# A nanobody against zebrafish WD repeat domain-containing protein 83

The target was WD repeat domain-containing protein 83 (wdr83) from Danio rerio: MAFPQPRPQAPQLPQHLWRTVDCQQGAVRAVRFNADGNYLLTCGSDKSLKLWSVSRGTLLKTYSGHGYEVLDADGSYDNSQLCSCSSDKTVILWDVASGQVTRKLRGHAGKVNCVQFNEEATVMLSGSIDGTVRCWDTRSRRMEPIQILDESQDGISSLKVSEHELLTGSVDGRVRRYDLRMGQLQVDYIGSPITCVCFSRDGQCTLSSSLDSTVRLLDKSTGEMLGEYSGHVNKGYKLDCCLTDKDTHVLSCSEDGHVYYWDLVEGSLTLKLPVGKAVVQSLSFHPTEPRLLTSMEGRVQVWGAEPEDAAENES

The starting binder was a nanobody: QVQLVETGGGLVQPGGSLRLSCTASGFTFSTYAMNWVRQAPGKGLEWLSGISSGGSYTSYADSVKGRFTISRDNAKNTLYLQMNSLQPDDTAVYFCARDLSGWSPYGTYFDYWGQGTQVTVSS

Folding the sequences together gives this model.
């Protein structure tokens, strides 16, 4: 009689539909997990921002105050604040509990495509079609930005903050990485309008998606291209890309109604997840679990690595 | 108030060239993607080309790719279309249009249009 052997763990990729939410916000331009992954934000073309419980799929609060569609949002690490940005050229800081606007920040000359808190939620960073990134102090009554970054030759489509670094993607085909403490700038030329950027979980790589229907993984320190992922369709929409919770796979939205999964190292297509028959506009991967959010038109779907019935029975 | 005024149309022989201009006023031109659209006699609207707000990205319909070149001068608030190798089926009224999306070369919504300029290609 042999002793039990540990079994290899199955790949943990979110491919099983757990929940569909009809958000009633028109088109959902962006869907985002909060920092702990227990809540999600939906950015509506109807000008609303909504906060939902991921586990229950229930609406918790609606935030109204933007004059045009909401294009992006982020939650602070402590769940006390939200920031959002809009085609109305503004950035809004919200108090989560009261639903009240704390600050409505003006200054961008065009629609604001992306927004994020820094880790401590002392600063909001926003990127606009006007080609600037603006830094706003969350604790000050000051209504002017504390810093304006104007290196880009065209609009800013995406930004991400990690520690002291800011990563931006621009329509000018460049990914820029700023060291905000040392004032240094590194530029990687992709050659096609960037739609989304992010850091790898280990902080050693950057990922970018662009309108040439290609996602690229670069070594952060050298700029060397480590991987190139294609087969999806990204020709005219600001689509999201990301890495899985353990940096094993690359994901991208697609205009063909699928989310594509590629093995990070081998670059081979692992899964072509059918979401629906319209453009998959946005996605967000859970910070620590194999769970995915997708948006397609006015619907958000939650995906898990196992069928929901099996997961619920084990809790 | 938003105004877009096209100029540079006219009569040209097959194989000839024309350069269209569109002068913009009443808005911050440099923060909007811009497009050229045409309408041939008795036909619907045909999108031809788009350019990003900063000018760094351009796109073209297959029917004009290689023959037409879109460009912009943000300091002069002016959009251009250089049209080469013109043929009789290029005869149309040509419009410039402002794209609300701002960054996509295949904008799906045009919120303001010019009055158009006539281009006629015939012997």
């Amino acid at each position: 009689m042999a002793f039990p052997q540990p079994r290899p763990q199955a790949p943990q990729l979110p491919q099983h539909l757990w929940r569909t939410v009809d958000c009633q916000q028109g088109a959902v331009r962006a869907v985002r997990f909060n920092a702990d992954g227990n809540y999600l934000l939906t950015c509506g073309s109807d000008k609303s921002l909504k906060l939902w419980s991921v586990s229950r799929g229930t609406l918790l609060k609606t935030y109204s105050g933007h004059g045009y569609e909401v294009l992006d949002a982020d939650g602070s690490y402590d769940n006390s604040q939200l920031c959002s940005c809009s085609s109305d050229k503004t950035v809004i800081l919200w108090d989560v509990a009261s639903g009240q606007v704390t600050r409505k920040l003006r200054g961008h000359a065009g629609k604001v495509n992306c927004v994020q808190f820094n880790e401590e939620a002392t600063v909001m960073l926003s990127g606009s079609i006007d080609g600037t990134v603006r830094c706003w102090d969350t604790r000050s009554r000051r209504m002017e930005p504390i810093q304006i970054l104007d290196e880009s030759q065209d609009g800013i489509s995406s930004l991400k903050v990690s520690e002291h670094e800011l990563l931006t993607g621009s329509v000018d085909g460049r990914v820029r990485r700023y060291d905000l403490r040392m004032g240094q700038l590194q530029v990687d030329y992709i050659g096609s309008p960037i739609t989304c950027v992010c850091f790898s979980r280990d902080g050693q790589c950057t990922l970018s998606s662009s309108l040439d229907s290609t996602v690229r993984l670069l070594d952060k320190s050298t700029g060397e291209m480590l991987g190139e992922y294609s087969g999806h369709v990204n020709k005219g929409y600001k689509l999201d890309c990301c890495l899985t919770d353990k940096d094993t796979h690359v994901l991208s939205c697609s205009e063909d109604g699928h989310v594509y999964y590629w093995d990070l190292v081998e670059g081979s297509l692992t899964l072509k997840l059918p979401v629906g028959k319209a453009v998959v506009q946005s996605l967000s991967f859970h910070p620590t679990e194999p769970r995915l959010l997708t948006s397609m038109e006015g619907r958000v779907q939650v995906w898990g690595a196992e069928p929901e019935d099996a997961a619920e029975n084990e809790s | 108030q938003v105004q877009l005024v096209e100029t540079g149309g006219g009569l040209v022989q097959p194989g000839g060239s024309l350069r269209l201009s569109c002068t913009a006023s009443g808005f911050t031109f440099s923060t909007y993607a811009m497009n050229w659209v045409r309408q041939a006699p008795g036909k619907g609207l045909e999108w031809l080309s788009g350019i990003s707000s900063g000018g760094s990205y351009t796109s073209y319909a297959d029917s004009v790719k290689g023959r037409f070149t879109i460009s912009r001068d943000n300091a002069k608030n002016t959009l251009y279309l250089q049209m080469n190798s013109l043929q009789p089926d290029d005869t149309a009224v040509y419009f410039c249009a402002r794209d609300l999306s701002g960054w996509s070369p295949y904008g799906t919504y045009f919120d303001y249009w010019g009055q158009g300029t006539q281009v006629t290609v015939s012997s």

The structures and binding effects described here, however plausible, were computed rather than measured. Numbering is sequential along each chain and follows no antibody scheme.

The nanobody sat mainly on target loops. In CDR1, T31 rested against the target's A109, G110, I129 and D130. CDR2 residues S52 through S56 surrounded target D154 with hydrogen bonds, while Y57 lay against target P193. In CDR3, the S101 backbone hydrogen-bonded to target K111, and W103 met target I129, V171 and K238.

## Round 1: S to E at position 104, P to L at position 105

In CDR3, S104 grazed target G236, and P105 grazed target L211. For the double mutant, binding probably persisted about unchanged, and the starting design remained the current lead.

The pose shifted: E104 reached target K111 and Y237, and L105 met target V171 and L211. W103 traded target V171 and K238 for R29 and Q281, so gains may have offset losses.

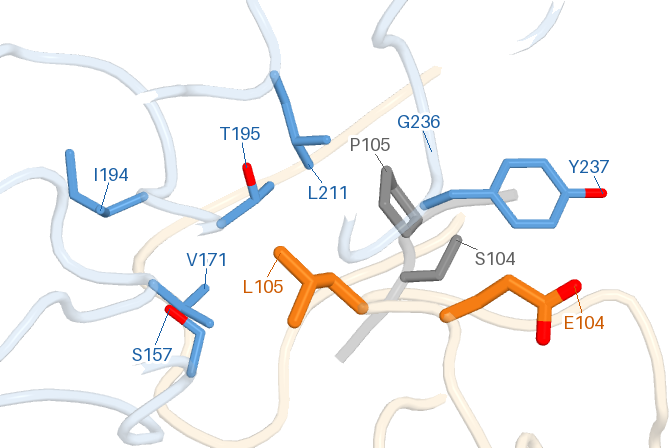
Positions 104 (S to E) and 105 (P to L) near target V171, L211 and Y237, with old side chains in gray overlaid on the new pose, new ones in orange and target residues in blue. Here and below, any dashes link polar atoms that lie close in one sampled model; only those that persist from model to model count as bonds in the text.

## Round 2: S to L at position 52, W to Q at position 103, P to Y at position 105

S52 hydrogen-bonded to target D154, W103 lay against target I129, V171 and K238, and P105 brushed target L211. The predicted affinity conferred by these mutations trailed far behind that of the current lead, and they were dropped.

No reliable pose emerged. Losing a hydroxyl and a large aromatic ring plausibly weakened two anchors, though no single mutation could be blamed.

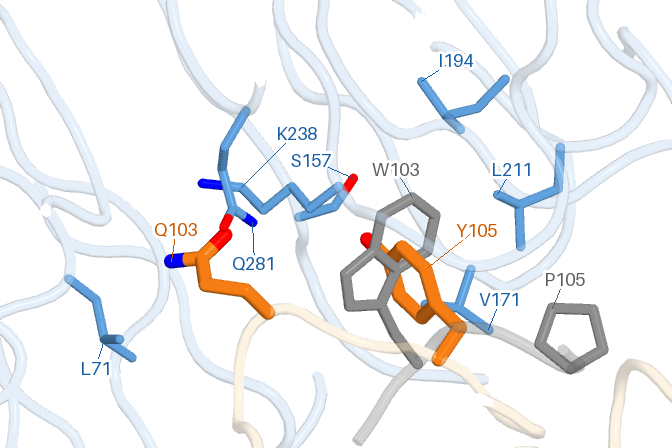
Positions 103 (W to Q) and 105 (P to Y), old overlaid on new, near target V171, L211 and K238.

## Round 3: A to W at position 33

A33 in CDR1 had no lasting target contact. The variant was predicted to bind more strongly than the current lead, and replaced it.

W33 settled against target V171, suggesting that its ring covered a hydrophobic surface beyond alanine's reach.

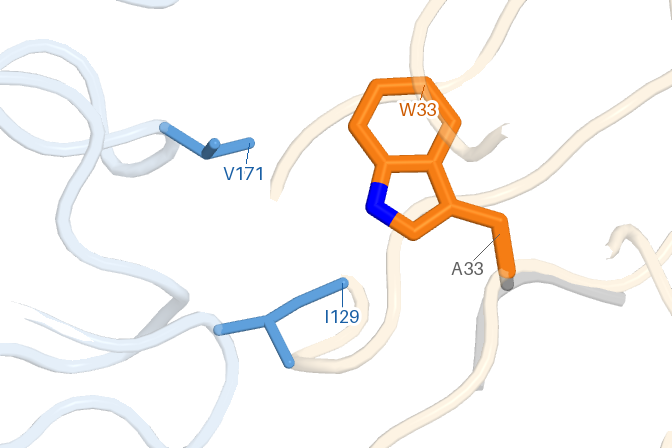
A to W at position 33, beside target I129 and V171.

## Round 4: G to E at position 102

G102 in CDR3 only skimmed target K111. Should the binder carry glutamate here, its affinity was expected to hold roughly steady, and the mutation was not kept.

E102 formed a salt bridge with target K111 and touched target I129. The S101 backbone lost its bond to that lysine, perhaps cancelling the gain.

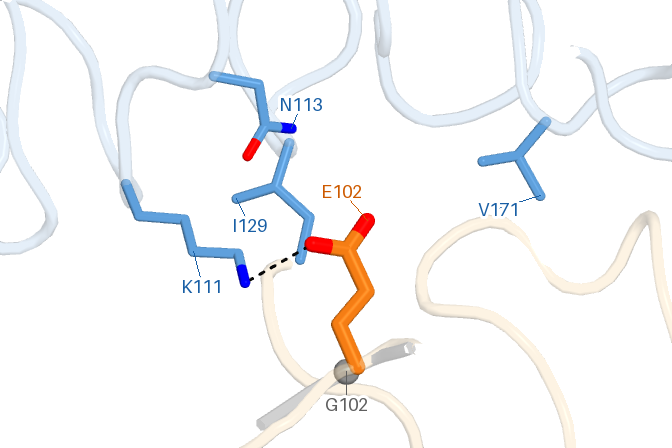
G to E at position 102, with target K111, N113 and I129.

## Round 5: W to E at position 103, P to A at position 105

In the current lead, W103 contacted target S157, V171, T195, L211 and K238, while P105 met target G236. Under these mutations, modelled binding was worse, and both were discarded.

E103 bridged to target K111 and engaged Y237 and K238, while A105 made only glancing contact. The new polar bonds apparently could not replace the packing of the two rings.

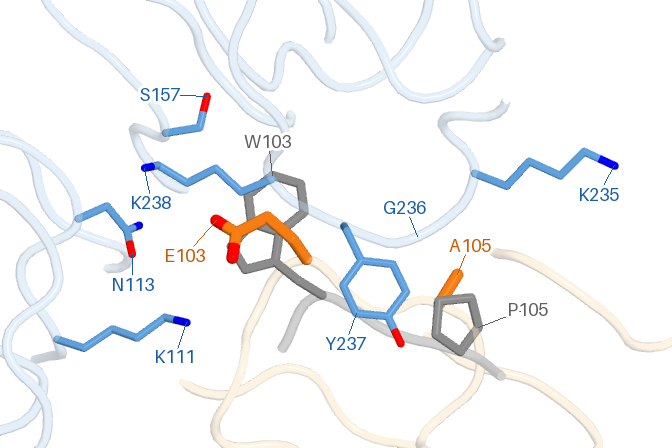
Positions 103 (W to E) and 105 (P to A), with target K111, G236, Y237 and K238.

## Round 6: S to T at position 56, S to E at position 104

S56 hydrogen-bonded to target D154 and touched D172; S104 shared a backbone bond with target G236 and touched Y237. Once both mutations were introduced, the nanobody became a slightly tighter predicted binder and the current lead.

T56 kept its hydrogen bonds and also reached target Q153. E104 stayed against target Y237 but lost the backbone bond. Threonine's extra methyl may have helped, although it was not tested alone.

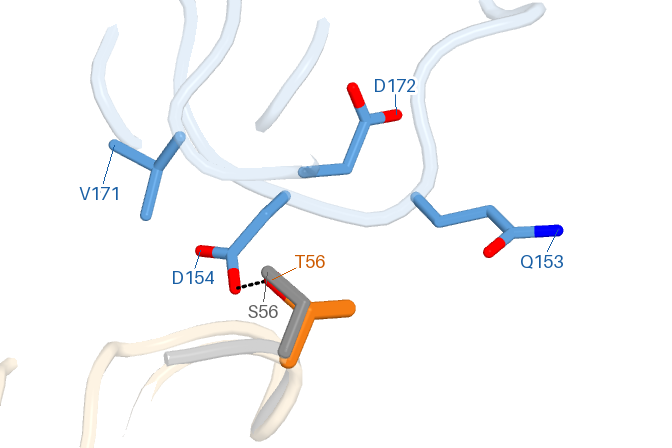
S to T at position 56, with target Q153, D154 and D172.

## Round 7: S to D at position 101, G to Y at position 107

S101 held target K111 through its backbone, while G107, also in CDR3, had no stable partner. For this variant, computed binding stayed about the same, and the current lead stood.

D101 added a salt bridge to target K111, and Y107 hydrogen-bonded to target Y237. The cost of stripping water from these polar groups may have absorbed the benefit.

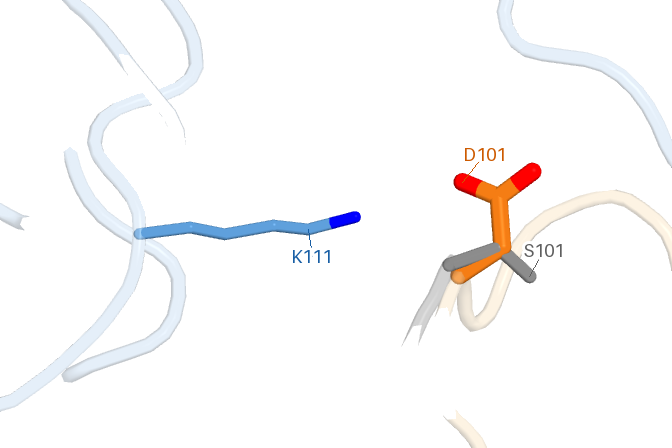
S to D at position 101, beside target K111.

## Round 8: P to M at position 105, Y to S at position 109

P105 rested on target G236, whereas Y109 in CDR3 made no persistent contact. The predicted affinity conferred by the pair roughly equalled that of the current lead, so neither was retained.

M105 met target Y237 as W103 lost it, possibly an even exchange. S109 remained unengaged.

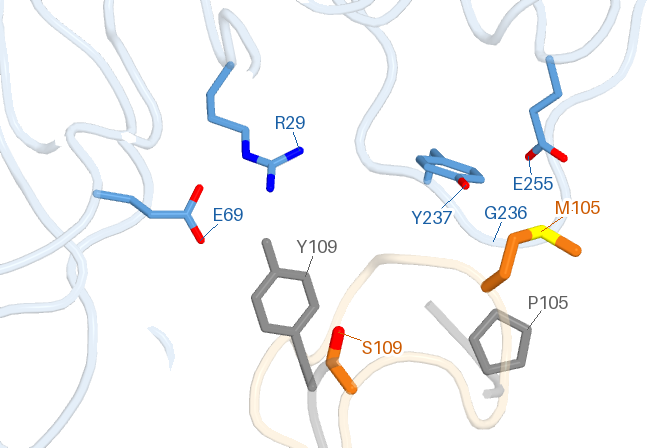
Positions 105 (P to M) and 109 (Y to S), with target R29, E69, G236 and Y237.

## Round 9: G to E at position 102, P to M at position 105

G102 brushed target K111, and P105 adjoined target G236. The variant was computed to bind about as strongly as the current lead, which stayed.

M105 preserved proline's contact. E102 paired with target K111, whose hydrogen bond moved from the binder's S101 backbone to that of L100, suggesting rearrangement without net gain.

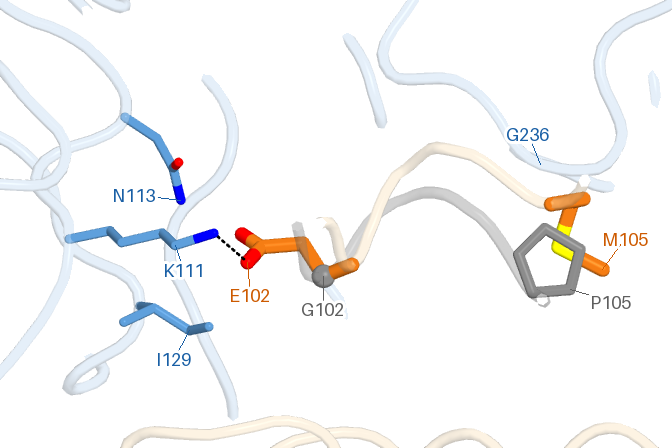
Positions 102 (G to E) and 105 (P to M), with target K111, I129 and G236.

## Round 10: T to E at position 28, G to E at position 102

T28 in CDR1 lightly touched target A109, as G102 did target K111. With both glutamates, affinity was expected to hold about level, and neither was adopted.

E28 remained peripheral. E102 hydrogen-bonded to target N113 and met I129, but target K111 again swapped backbone partners, perhaps leaving little advantage.

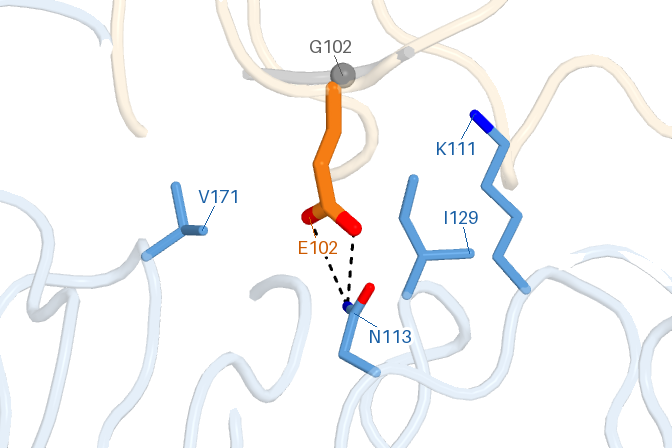
G to E at position 102, among target K111, N113, I129 and V171.

## Round 11: S to R at position 30, G to E at position 102

S30 in CDR1 lacked a steady partner, and G102 grazed target K111. Under these mutations, predicted binding was essentially unaffected, leaving the current lead in place.

R30 scarcely reached target A109 and D130. E102 bridged to target K111, but S101 lost its bond there and E104 approached the like-charged target E69, potentially offsetting the attraction.

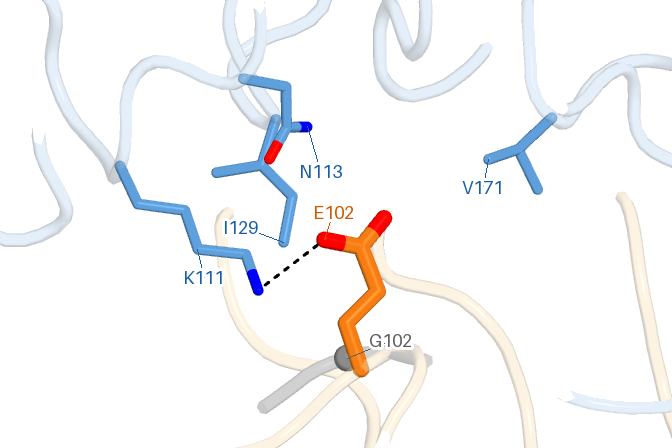
G to E at position 102, near target K111 and I129.

## Round 12: S to R at position 30, L to P at position 100, S to D at position 101, G to E at position 102

S30 was unengaged, L100 and G102 skimmed target K111, and the S101 backbone bonded to it. Once all four mutations were introduced, the nanobody became a tighter binder in the prediction and took over as the current lead.

D101 and E102 both formed salt bridges with target K111, although D101 lay near the acidic target E69. R30 remained marginal, and P100 had no lasting contact. Proline may have stiffened CDR3 to present both acids together, but no mutation could be credited individually.

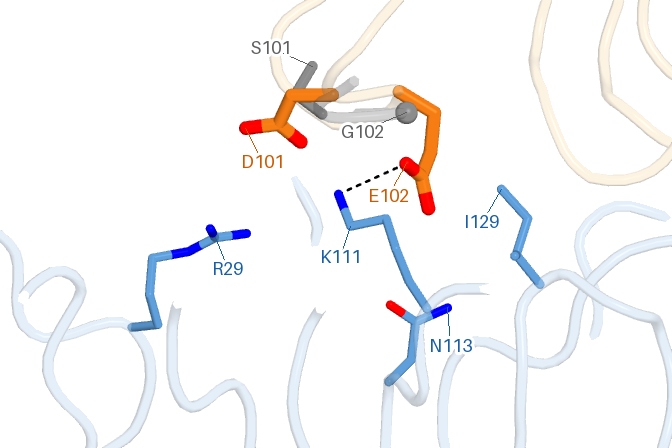
Positions 101 (S to D) and 102 (G to E), with target R29, K111 and I129.

## Round 13: P to M at position 105

P105 still lay against target G236. For the methionine variant, binding probably persisted much as before, and proline stayed.

M105 extended to target K235, while E102 lost its salt bridge and W103 lost target L211, a plausible trade-off.

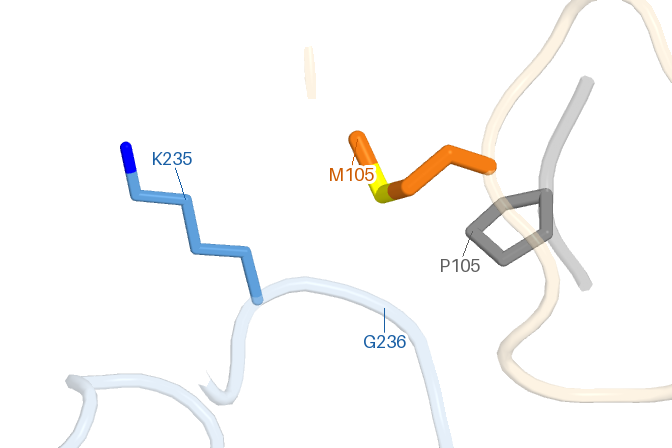
P to M at position 105, beside target K235 and G236.

## Round 14: T to G at position 108

T108 in CDR3 had no regular target contact. The modelled affinity conferred by glycine approximately matched that of the current lead, which was retained.

G108 was equally unengaged. Although contacts shifted elsewhere, the threonine side chain seemed dispensable.

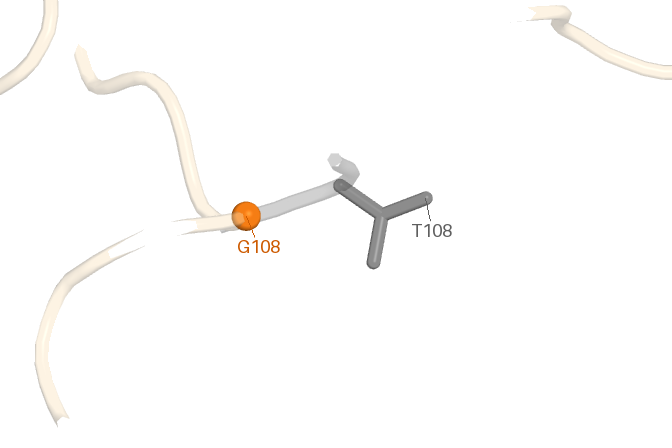
T to G at position 108, with no target residue close enough to show.

## Round 15: S to Y at position 59, P to M at position 105

S59 in CDR2 had no consistent partner, and P105 touched target G236. The variant was predicted to bind about as strongly as the current lead and was set aside.

Y59 found no partner either. M105 gained target L211 and a backbone bond to G236, and E104 bridged to target R29. These added contacts did not explain the level outcome.

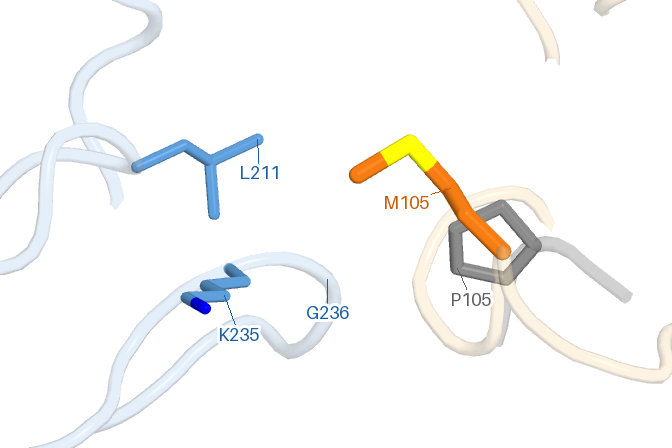
P to M at position 105, with target L211, K235 and G236.

## The final design and what the target favored

The best design came from round 12: QVQLVETGGGLVQPGGSLRLSCTASGFTFRTYWMNWVRQAPGKGLEWLSGISSGGTYTSYADSVKGRFTISRDNAKNTLYLQMNSLQPDDTAVYFCARDPDEWEPYGTYFDYWGQGTQVTVSS

It carried R30, W33, T56, P100, D101, E102 and E104. Its interface was modelled with confidence, and its predicted binding was far better than the starting design's.

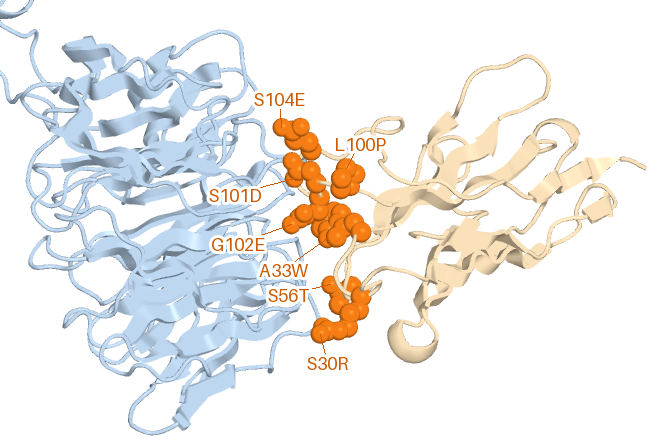
The final complex, with the target pale blue, the binder pale orange and mutated side chains as orange spheres.

The predictions favored small hydrogen-bonding residues across binder positions 52 to 56, surrounding target D154, with serine or threonine at 56. They also favored large aromatic side chains: W33 against target V171, the only gain traced to a single mutation, and W103 across target V171, T195, L211 and K238. At target K111, they favored acids at both 101 and 102, in a design also carrying P100 and R30; neither acid brought a clear gain without the other.

The changes to avoid were polar replacements for W103, present in both variants with weaker predicted binding, though always alongside other mutations. Leucine or methionine at binder position 105 offered no evident advantage, nor did the mutations at 28, 59 and 107 to 109.